Designing a minibinder against Homologous-pairing protein 2 homolog

The target is Homologous-pairing protein 2 homolog from Plectus sambesii, possibly a single domain of it: MSKVAVEEKGSKVIVEYMIQQNRPYSATDVYTNLHQEFGKTLVVKCLDSGVQSGQLKEKVIGKQKIYFANQDNFPKADEEALRNLDRLVVEQAEQLKAEQAELKNIDYHLKTLTSAQTTAQLKAKVTQLENEISELEARLNALKGTTKQVTPGDKKKAIESRDVCVSEWRKRKRMANEMINGILENCPKKKKDLLEEMGVETDEDHQVVIPN

The starting binder has 93 residues: GISPAEYVERMAKIFARALERIVSESPGASPEVRRIVRRIASKVEKRVEVLLKYVPADDPDPPKAADLLVALVQMPLDRLEVLEAEKELRRFS

Co-folded model of the target and the binder:
């Protein structure tokens, strides 16, 4: 590994450590806390580079220089931003309620127009669609950027949440591929051309593999 | 009544509007999330157009077409959530 590659790896590790800990440390503290994996001269060099890049700040207290994560780079909720997000959440919920009411009204009219008929499969499919819309709303609401507080002992919950997401990703990829292949049986296009027409970006386009 | 194609088009409009509203004037969401959601929203109506073009109107199952649209919206979100979860796990090391 070249000197440049070692310095880039060390800089990434050291700066990420400082951001993750979000505490003031001397260069000696960082050197010791990282179990001397990087030489102290390299630690100082990487910390100073982080200051120059704006990722870290430095301050001299007495005769000692300390480093800490640049607090301006942290996502920060202000009162107006939070109020606006809360308002948007309410507006989206009301819009979804209105659309769900429209779907329910449509189902009611289907029942009254076909009261003598027995298409339970269609009714079941309408209900399934309503559930999937509800699920999508919940996911969209979760993407509003809630602040996460990490406590000791949250590691198990993070692993479980990650495993659920991996499982759902794999399931949905399999399902989507099956449905697309089904469409291709009735369509004179190659799979790649259909996906491009739909604007679908695959995991492979992003050079991502579903992890284990 | 309402045809299966009309159900899919209405659902696409609901999805597109909800996604756009989440991104519009949404200063709390990260720039990466906003960019992903906007990209998804911009493609939902096109995906419906393609599905209606290549799936026979007299044979389509609206839950099947809707299932595909939902899956295609949710997969980028799954990927993002996994990446964020793995980033969080690095904070314990």
């Amino acid at each position: 590994m070249s000197k440049v590659a070692v310095e880039e790896k060390g800089s990434k590790v050291i700066v990420e450590y400082m951001i993750q800990q979000n505490r003031p440390y001397s260069a000696t503290d960082v050197y010791t806390n990282l179990h001397q994996e990087f030489g102290k001269t390299l630690v100082v060099k990487c910390l100073d580079s982080g200051v120059q890049s704006g990722q870290l700040k430095e301050k001299v207290i007495g005769k000692q220089k300390i480093y800490f994560a640049n607090q301006d780079n942290f996502p920060k909720a202000d009162e107006e931003a939070l109020r606006n997000l809360d308002r948007l959440v309410v507006e989206q919920a009301e819009q979804l309620k209105a659309e769900q009411a429209e779907l329910k009204n449509i189902d009611y009219h289907l029942k009254t127009l076909t009261s003598a008929q027995t298409t339970a499969q269609l009714k079941a499919k309408v209900t399934q669609l309503e559930n999937e819309i509800s699920e999508l709303e919940a996911r969209l609401n979760a993407l509003k950027g809630t602040t996460k507080q990490v406590t000791p002992g949250d590691k198990k919950k993070a692993i479980e949440s990650r495993d659920v997401c991996v499982s759902e990703w794999r399931k949905r990829k399999r399902m989507a591929n099956e449905m697309i292949n089904g469409i291709l049986e009735n369509c004179p296009k190659k799979k790649k051309d259909l996906l491009e027409e739909m604007g679908v970006e695959t995991d492979e386009d992003h050079q991502v593999v579903i992890p284990n | 009544g309402i045809s299966p194609a009309e159900y899919v088009e209405r659902m696409a409009k609901i999805f597109a509007r909800a996604l756009e509203r989440i991104v519009s004037e949404s200063p709390g969401a990260s720039p990466e999330v906003r960019r992903i959601v906007r990209r998804i929203a911009s493609k939902v109506e096109k995906r419906v157009e393609v599905l209606l073009k290549y799936v026979p109107a007299d044979d389509p199952d609206p839950p099947k077409a809707a299932d595909l649209l939902v899956a295609l919206v949710q997969m980028p979100l799954d990927r993002l959530e996994v990446l964020e979860a793995e980033k969080e796990l690095r904070r314990f090391s």

The site is mostly helical. In the starting model, binder helix 1 lies against a hydrophobic stripe formed by target L129, I133, L136 and L140. Helix 2 meets the region around target E197, M198 and E201, while the long helix 3 runs past target M179, R172, W169 and I159. All structures and outcomes here are computed rather than measured, with each effect reflecting how a structure prediction rates the interface. Each variant is compared with the reference, the best design up to that point.

1. What happens when the binder takes L89Y, near the end of helix 3? Predicted binding is weaker. The leucine rests against target A158 and I159, whereas the tyrosine finds no lasting partner. A larger ring with a polar hydroxyl probably fits this small aliphatic patch poorly. The starting design remains the reference.

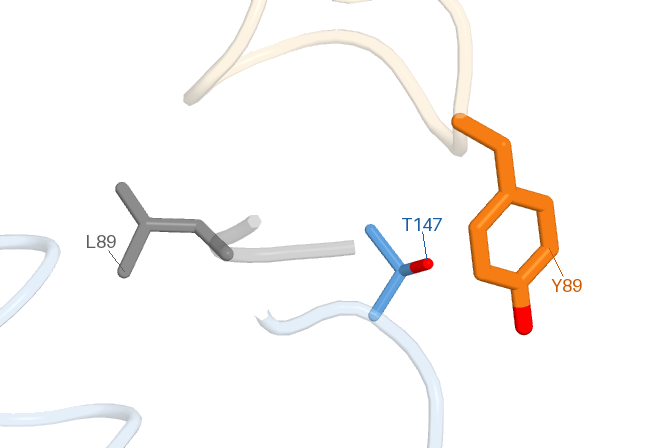
L89Y near target T147, with the old binder laid onto the new pose, the old side chain in gray, the new one in orange and the target in blue. In every panel, a dashed line is a polar contact in that particular model; the text counts only contacts that most of the models share.

2. How does M11R, in binder helix 1, fare? It is predicted to impair binding and is dropped. Methionine makes a hydrophobic contact with target L129, but arginine holds no consistent contact, and the binder shifts on the target. The likely cause is that a charged group is a poor partner for a leucine surface.

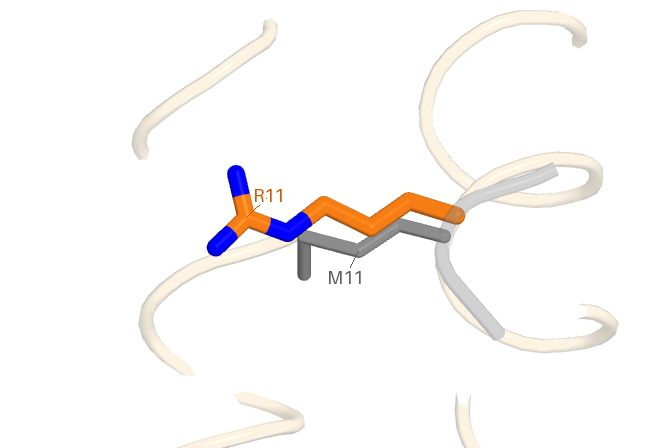
M11R, with the old binder laid onto the new pose and no target residue near enough to draw.

3. What does L89F do in binder helix 3? The change is predicted to be deleterious, so leucine stays. Phenylalanine keeps the contact with target I159 but trades A158 for R162. Since both aromatic replacements do worse, the hydroxyl of tyrosine is unlikely to be the whole problem, and the patch seems to prefer a branched aliphatic side chain to a flat ring.

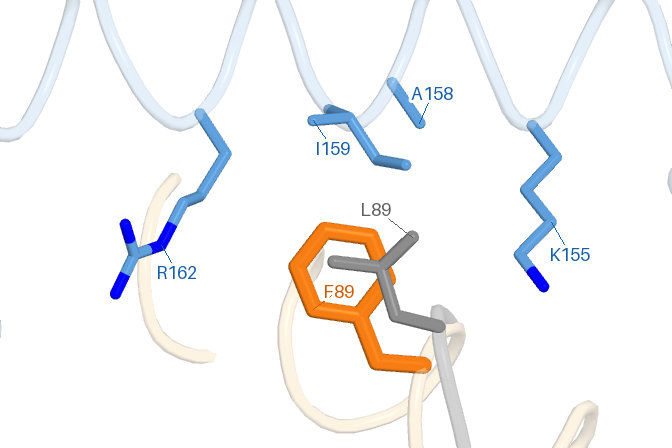
L89F with target K155, A158, I159 and R162.

4. What is the effect of I22Q in binder helix 1? This variant has weaker predicted binding and is set aside. Isoleucine lies against target L140, while glutamine makes no stable contact and the pose moves. An amide gives up favorable interactions with water when buried, which may make it a poor match for the hydrophobic stripe.

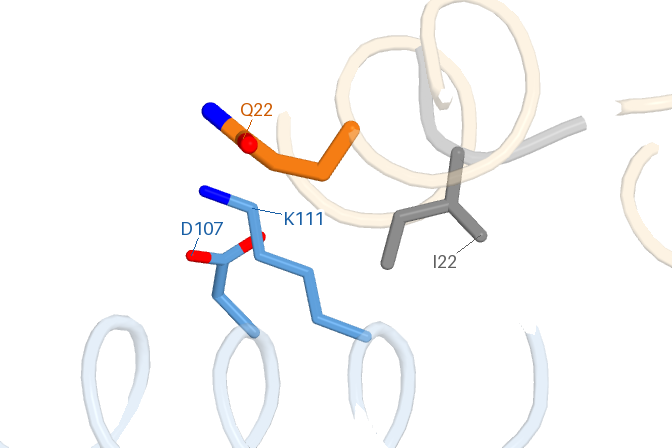
I22Q with target D107 and K111, the old binder laid onto the new pose.

5. What follows from A71L in binder helix 3? Predicted binding is stronger. Alanine only grazes target R172, M175 and A176, whereas leucine packs against all of them and reaches M179 too. The longer hydrophobic side chain appears to fill space left open along this target helix. The gain comes despite losses elsewhere, including the salt bridge from binder R79 to target D203. A71L is carried forward in the new reference.

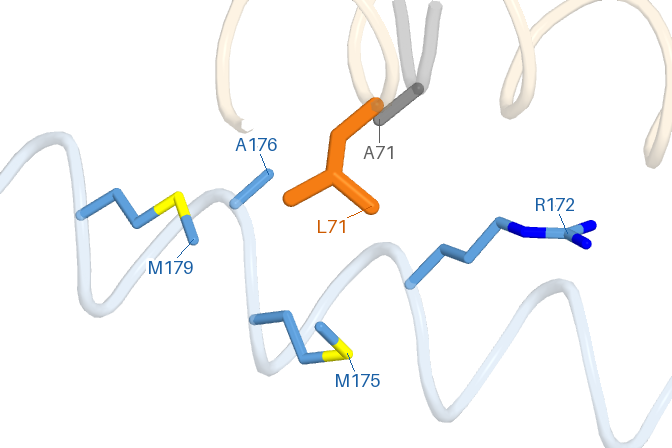
A71L with target R172, M175, A176 and M179.

6. How do M75V, A85I and E86I act together in binder helix 3? The combination is predicted to improve binding, and all three changes join the reference. At position 75, valine keeps methionine's contact with target R172 but gives up K173. At 85, where alanine touches only target R162, isoleucine also reaches L143, A158 and S161. At 86, the salt bridge to target R162 disappears, and isoleucine merely brushes P211. Elsewhere, binder R79 regains its salt bridge to target D203, and binder Q74 loses its hydrogen bond to target R172. The broader packing at 85 is a plausible contributor, but no variant separates the three changes.

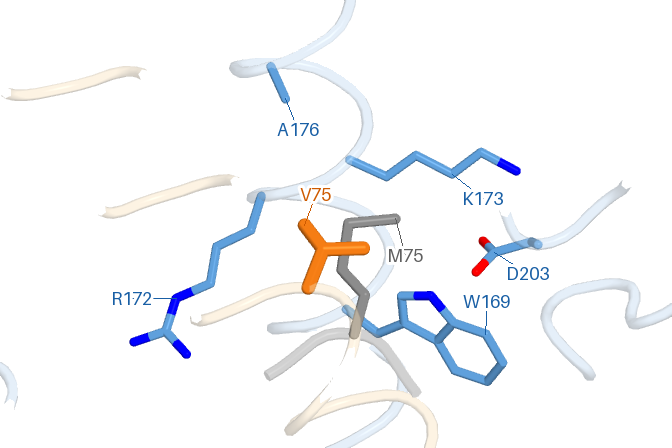
M75V with target W169, R172, K173, A176 and D203.

7. What comes of R21Y in binder helix 1? Predicted binding is much weaker, and the change is discarded. Arginine forms a salt bridge with target E130, which the uncharged tyrosine replaces with no lasting contact. The binder shifts, and its K43 loses both a hydrogen bond to the target G199 backbone and a salt bridge to E201. The charge pair at 21 may therefore help to position the whole binder.

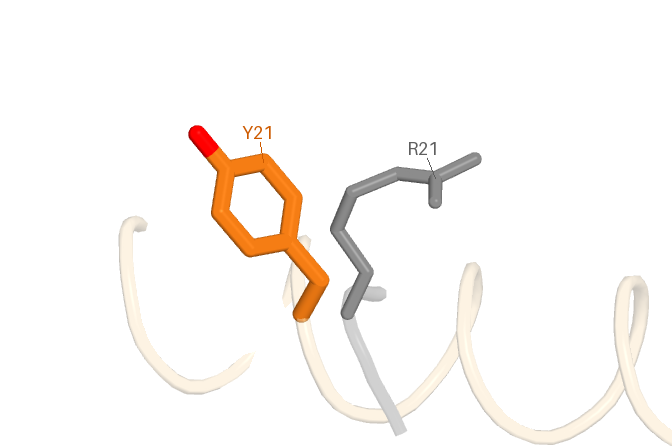
R21Y, with the old binder laid onto the new pose and no target residue within drawing range.

8. How does the binder respond to V50Y in helix 2? The change is predicted to be strongly deleterious. In the reference, valine sits against target E197 and M198. The variant cannot be placed reliably on the target, so its contacts are unknown, though the ring may simply be too bulky for this spot. Valine is retained.

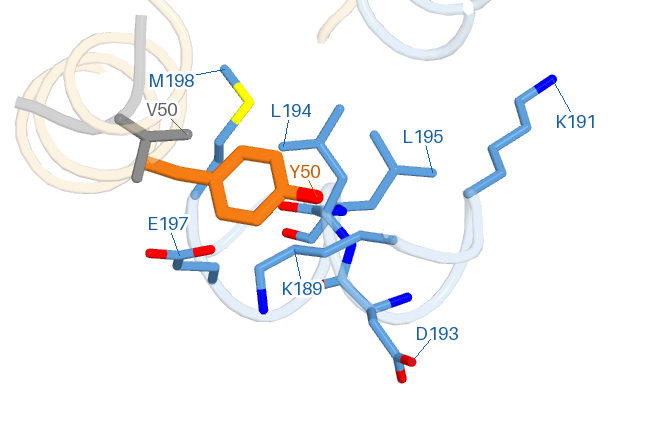
V50Y laid onto the earlier design's pose, with target residues including L194, E197 and M198.

9. Does E84D, in binder helix 3, make a difference? It is predicted to impair binding severely and is not kept. Glutamate lies against target L140, but aspartate has no steady partner. The pose moves, and binder E81 loses its contact with target C165. Because the charge is the same, the extra methylene of glutamate probably matters, supplying reach and some nonpolar surface.

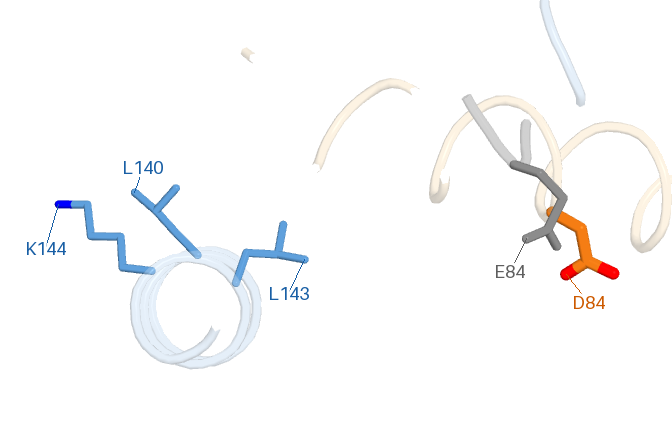
E84D with target L140, L143 and K144.

10. What about R91M, at the end of binder helix 3? It is predicted to be neutral. Arginine only skims target T146 and T147, while methionine packs against T147 and Q149 and makes a backbone hydrogen bond to Q149. Other contacts appear, including binder V33 on target L143, and binder E81 loses target C165. The added contacts bring no clear benefit, for reasons the structure does not reveal, and the reference keeps arginine.

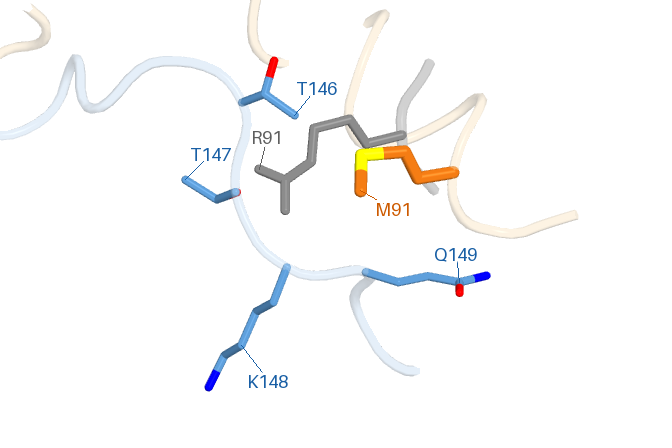
R91M with target T146, T147, K148 and Q149.

11. How does V50L fare in binder helix 2? Predicted binding is far weaker, so the reference stands. In place of valine's fit against target E197 and M198, the prediction offers no dependable arrangement of the complex. Leucine is hydrophobic too and only one carbon larger, which suggests that size and shape are tightly constrained here.

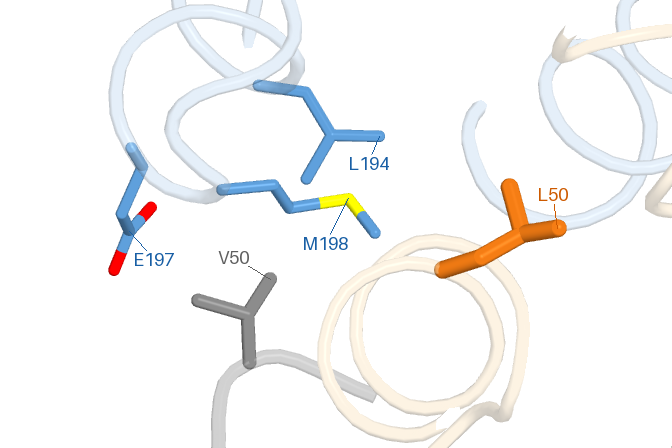
V50L laid onto the earlier design's pose, with target L194, E197 and M198.

12. What does R21F do in binder helix 1? It is predicted to impair binding greatly and is rejected. Phenylalanine cannot reproduce arginine's salt bridge to target E130, and the binder's position becomes uncertain. Both aromatic replacements point to a need for positive charge here, although neither separates charge from shape.

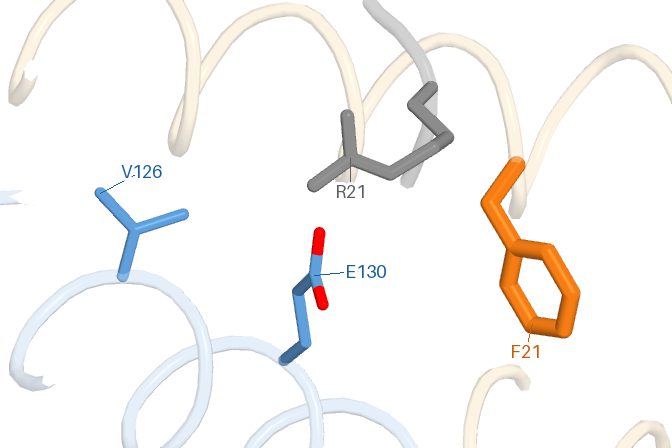
R21F laid onto the earlier design's pose, with target V126 and E130.

13. What is the result of V50A in binder helix 2? Predicted binding is much weaker, and valine again stays. Alanine fails to maintain the contacts with target E197 and M198, the binder moves, and its K43 lets go of target G199 and E201. With smaller and larger side chains both doing badly, valine seems just large enough to reach the target without crowding it.

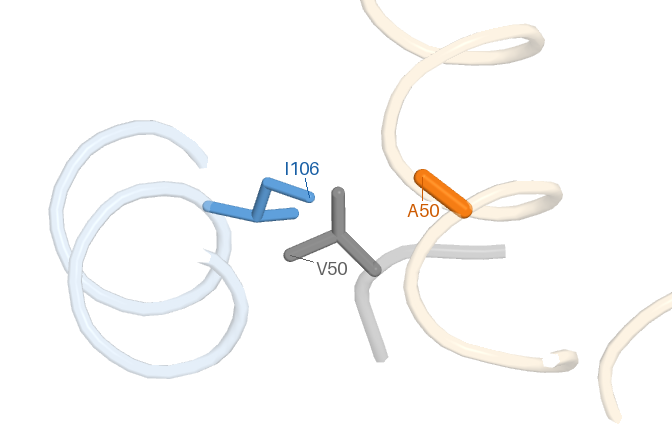
V50A with target I106, the old binder laid onto the new pose.

14. What happens with K46E in binder helix 2? This change is predicted to be highly deleterious and is left behind. Lysine lies against target E197, whereas the glutamate variant yields no trustworthy pose. Reversing the charge would put one carboxylate beside another, so repulsion from this acidic part of the target is a reasonable explanation.

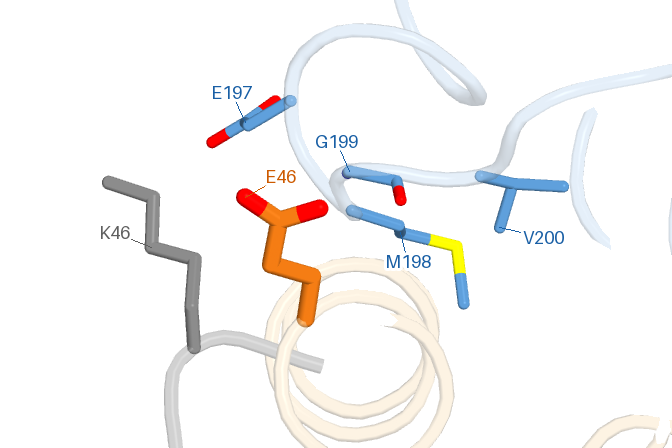
K46E laid onto the earlier design's pose, with target E197, M198, G199 and V200.

15. How does R47S, in binder helix 2, compare with the reference? Its predicted binding is weaker. Arginine packs against target M198 and hydrogen-bonds to the backbone of both M198 and G199. Serine preserves the interactions with M198 but loses the bond to G199, presumably because it is too short to span both. Contacts gained elsewhere do not make up the difference, and arginine is kept.

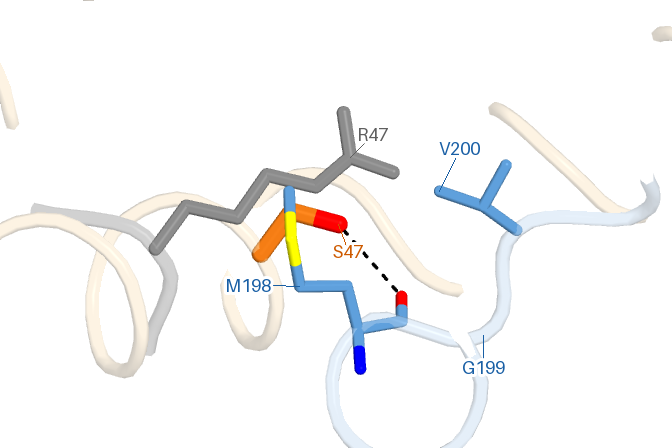
R47S with target M198, G199 and V200.

16. What do D67S, V73N and V75K do together in binder helix 3? They are predicted to impair binding sharply, and none is carried forward. In the reference, D67 forms a salt bridge with target K125 and touches M179, V73 rests on target L129, and V75 rests on target R172. The variant has no reliable placement. Losing a charge pair, setting an amide against leucine and bringing lysine close to arginine could each do harm, but their effects cannot be told apart.

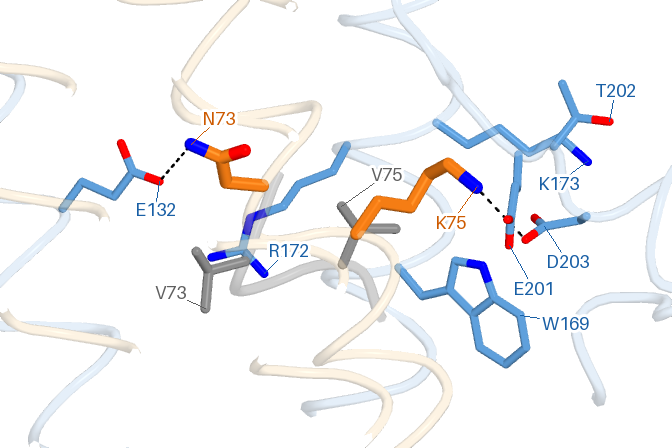
V75K and V73N with target residues including E132, W169, R172 and K173.

17. What is the effect of D78N in binder helix 3? It is predicted to be beneficial, and the variant becomes the reference. Aspartate packs against target W169 and forms a salt bridge with R172. Asparagine keeps the W169 contact, hydrogen-bonds to R172 and also packs against E168, while binder P56 gains a contact with target N186. A neutral amide may suit this mixed-charge surface because it can engage the arginine without repelling the nearby glutamate.

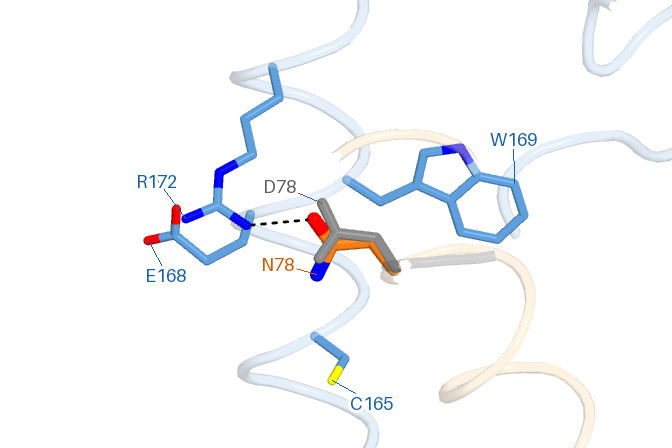
D78N with target C165, E168, W169 and R172.

18. What follows from I14R in binder helix 1? Predicted binding is far weaker, so isoleucine remains. Its hydrophobic contact with target L122 gives way to a salt bridge between the new arginine and target E130. The pose shifts, and although some new contacts form, binder F15 and A18 both come off target V126. The new charge pair apparently cannot compensate for the disturbed packing along helix 1.

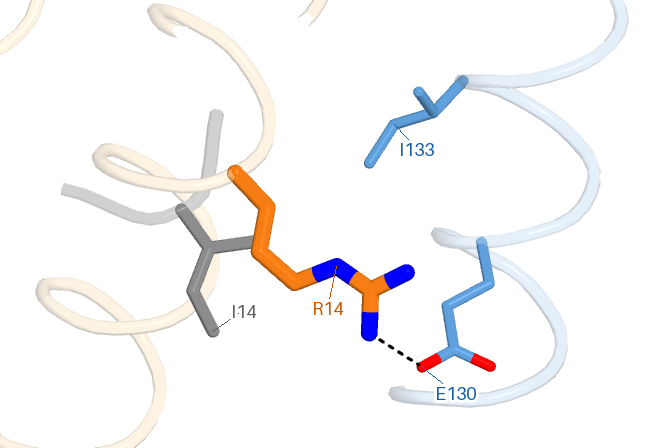
I14R with target E130 and I133, the old binder laid onto the new pose.

The best design overall is variant 17, which carries A71L, M75V, D78N, A85I and E86I: GISPAEYVERMAKIFARALERIVSESPGASPEVRRIVRRIASKVEKRVEVLLKYVPADDPDPPKAADLLVLLVQVPLNRLEVLEIIKELRRFS

Its predicted binding is much stronger than that of the starting design, and its interface is modelled with confidence. Helix 1 sits at a different place along the target helix than at the start, with binder M11 on target L122 and binder I22 on target E130 and I133.

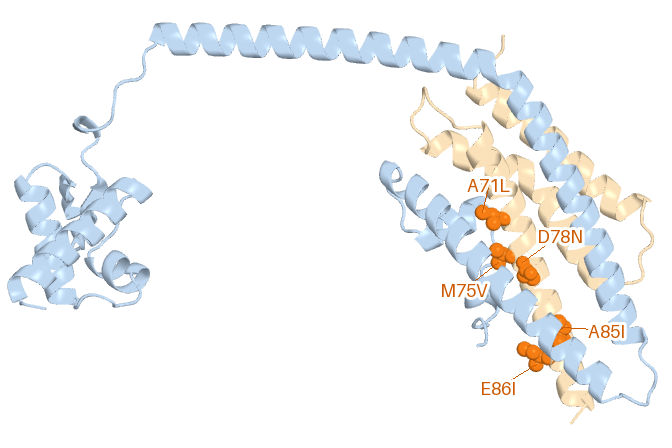
The whole final complex, with the target in pale blue, the binder in pale orange and the side chains that differ from the start as orange spheres.

What does this target want from a binder? On helix 1, the predictions favor hydrophobic side chains at 11, 14 and 22, facing the target stretch from L122 to I133, and arginine at 21 to pair with target E130. On helix 2, they favor valine at 50 against target E197 and M198, lysine at 46 beside target E197, and arginine at 47 to reach the target backbone at M198 and G199.

On helix 3, they favor leucine at 71 against target M175 and A176, asparagine at 78 between target E168 and R172, the full length of glutamate at 84 against target L140, and leucine at 89 on target A158 and I159. Binder V75, I85 and I86 are supported only as a set, and position 91 accepts either arginine or methionine.

The predictions argue against aromatic rings at binder positions 21 and 89, a larger or smaller side chain at 50, shorter ones at 47 and 84, negative charge at 46, and polar or charged replacements on the hydrophobic face of helix 1, even when they offer a new salt bridge.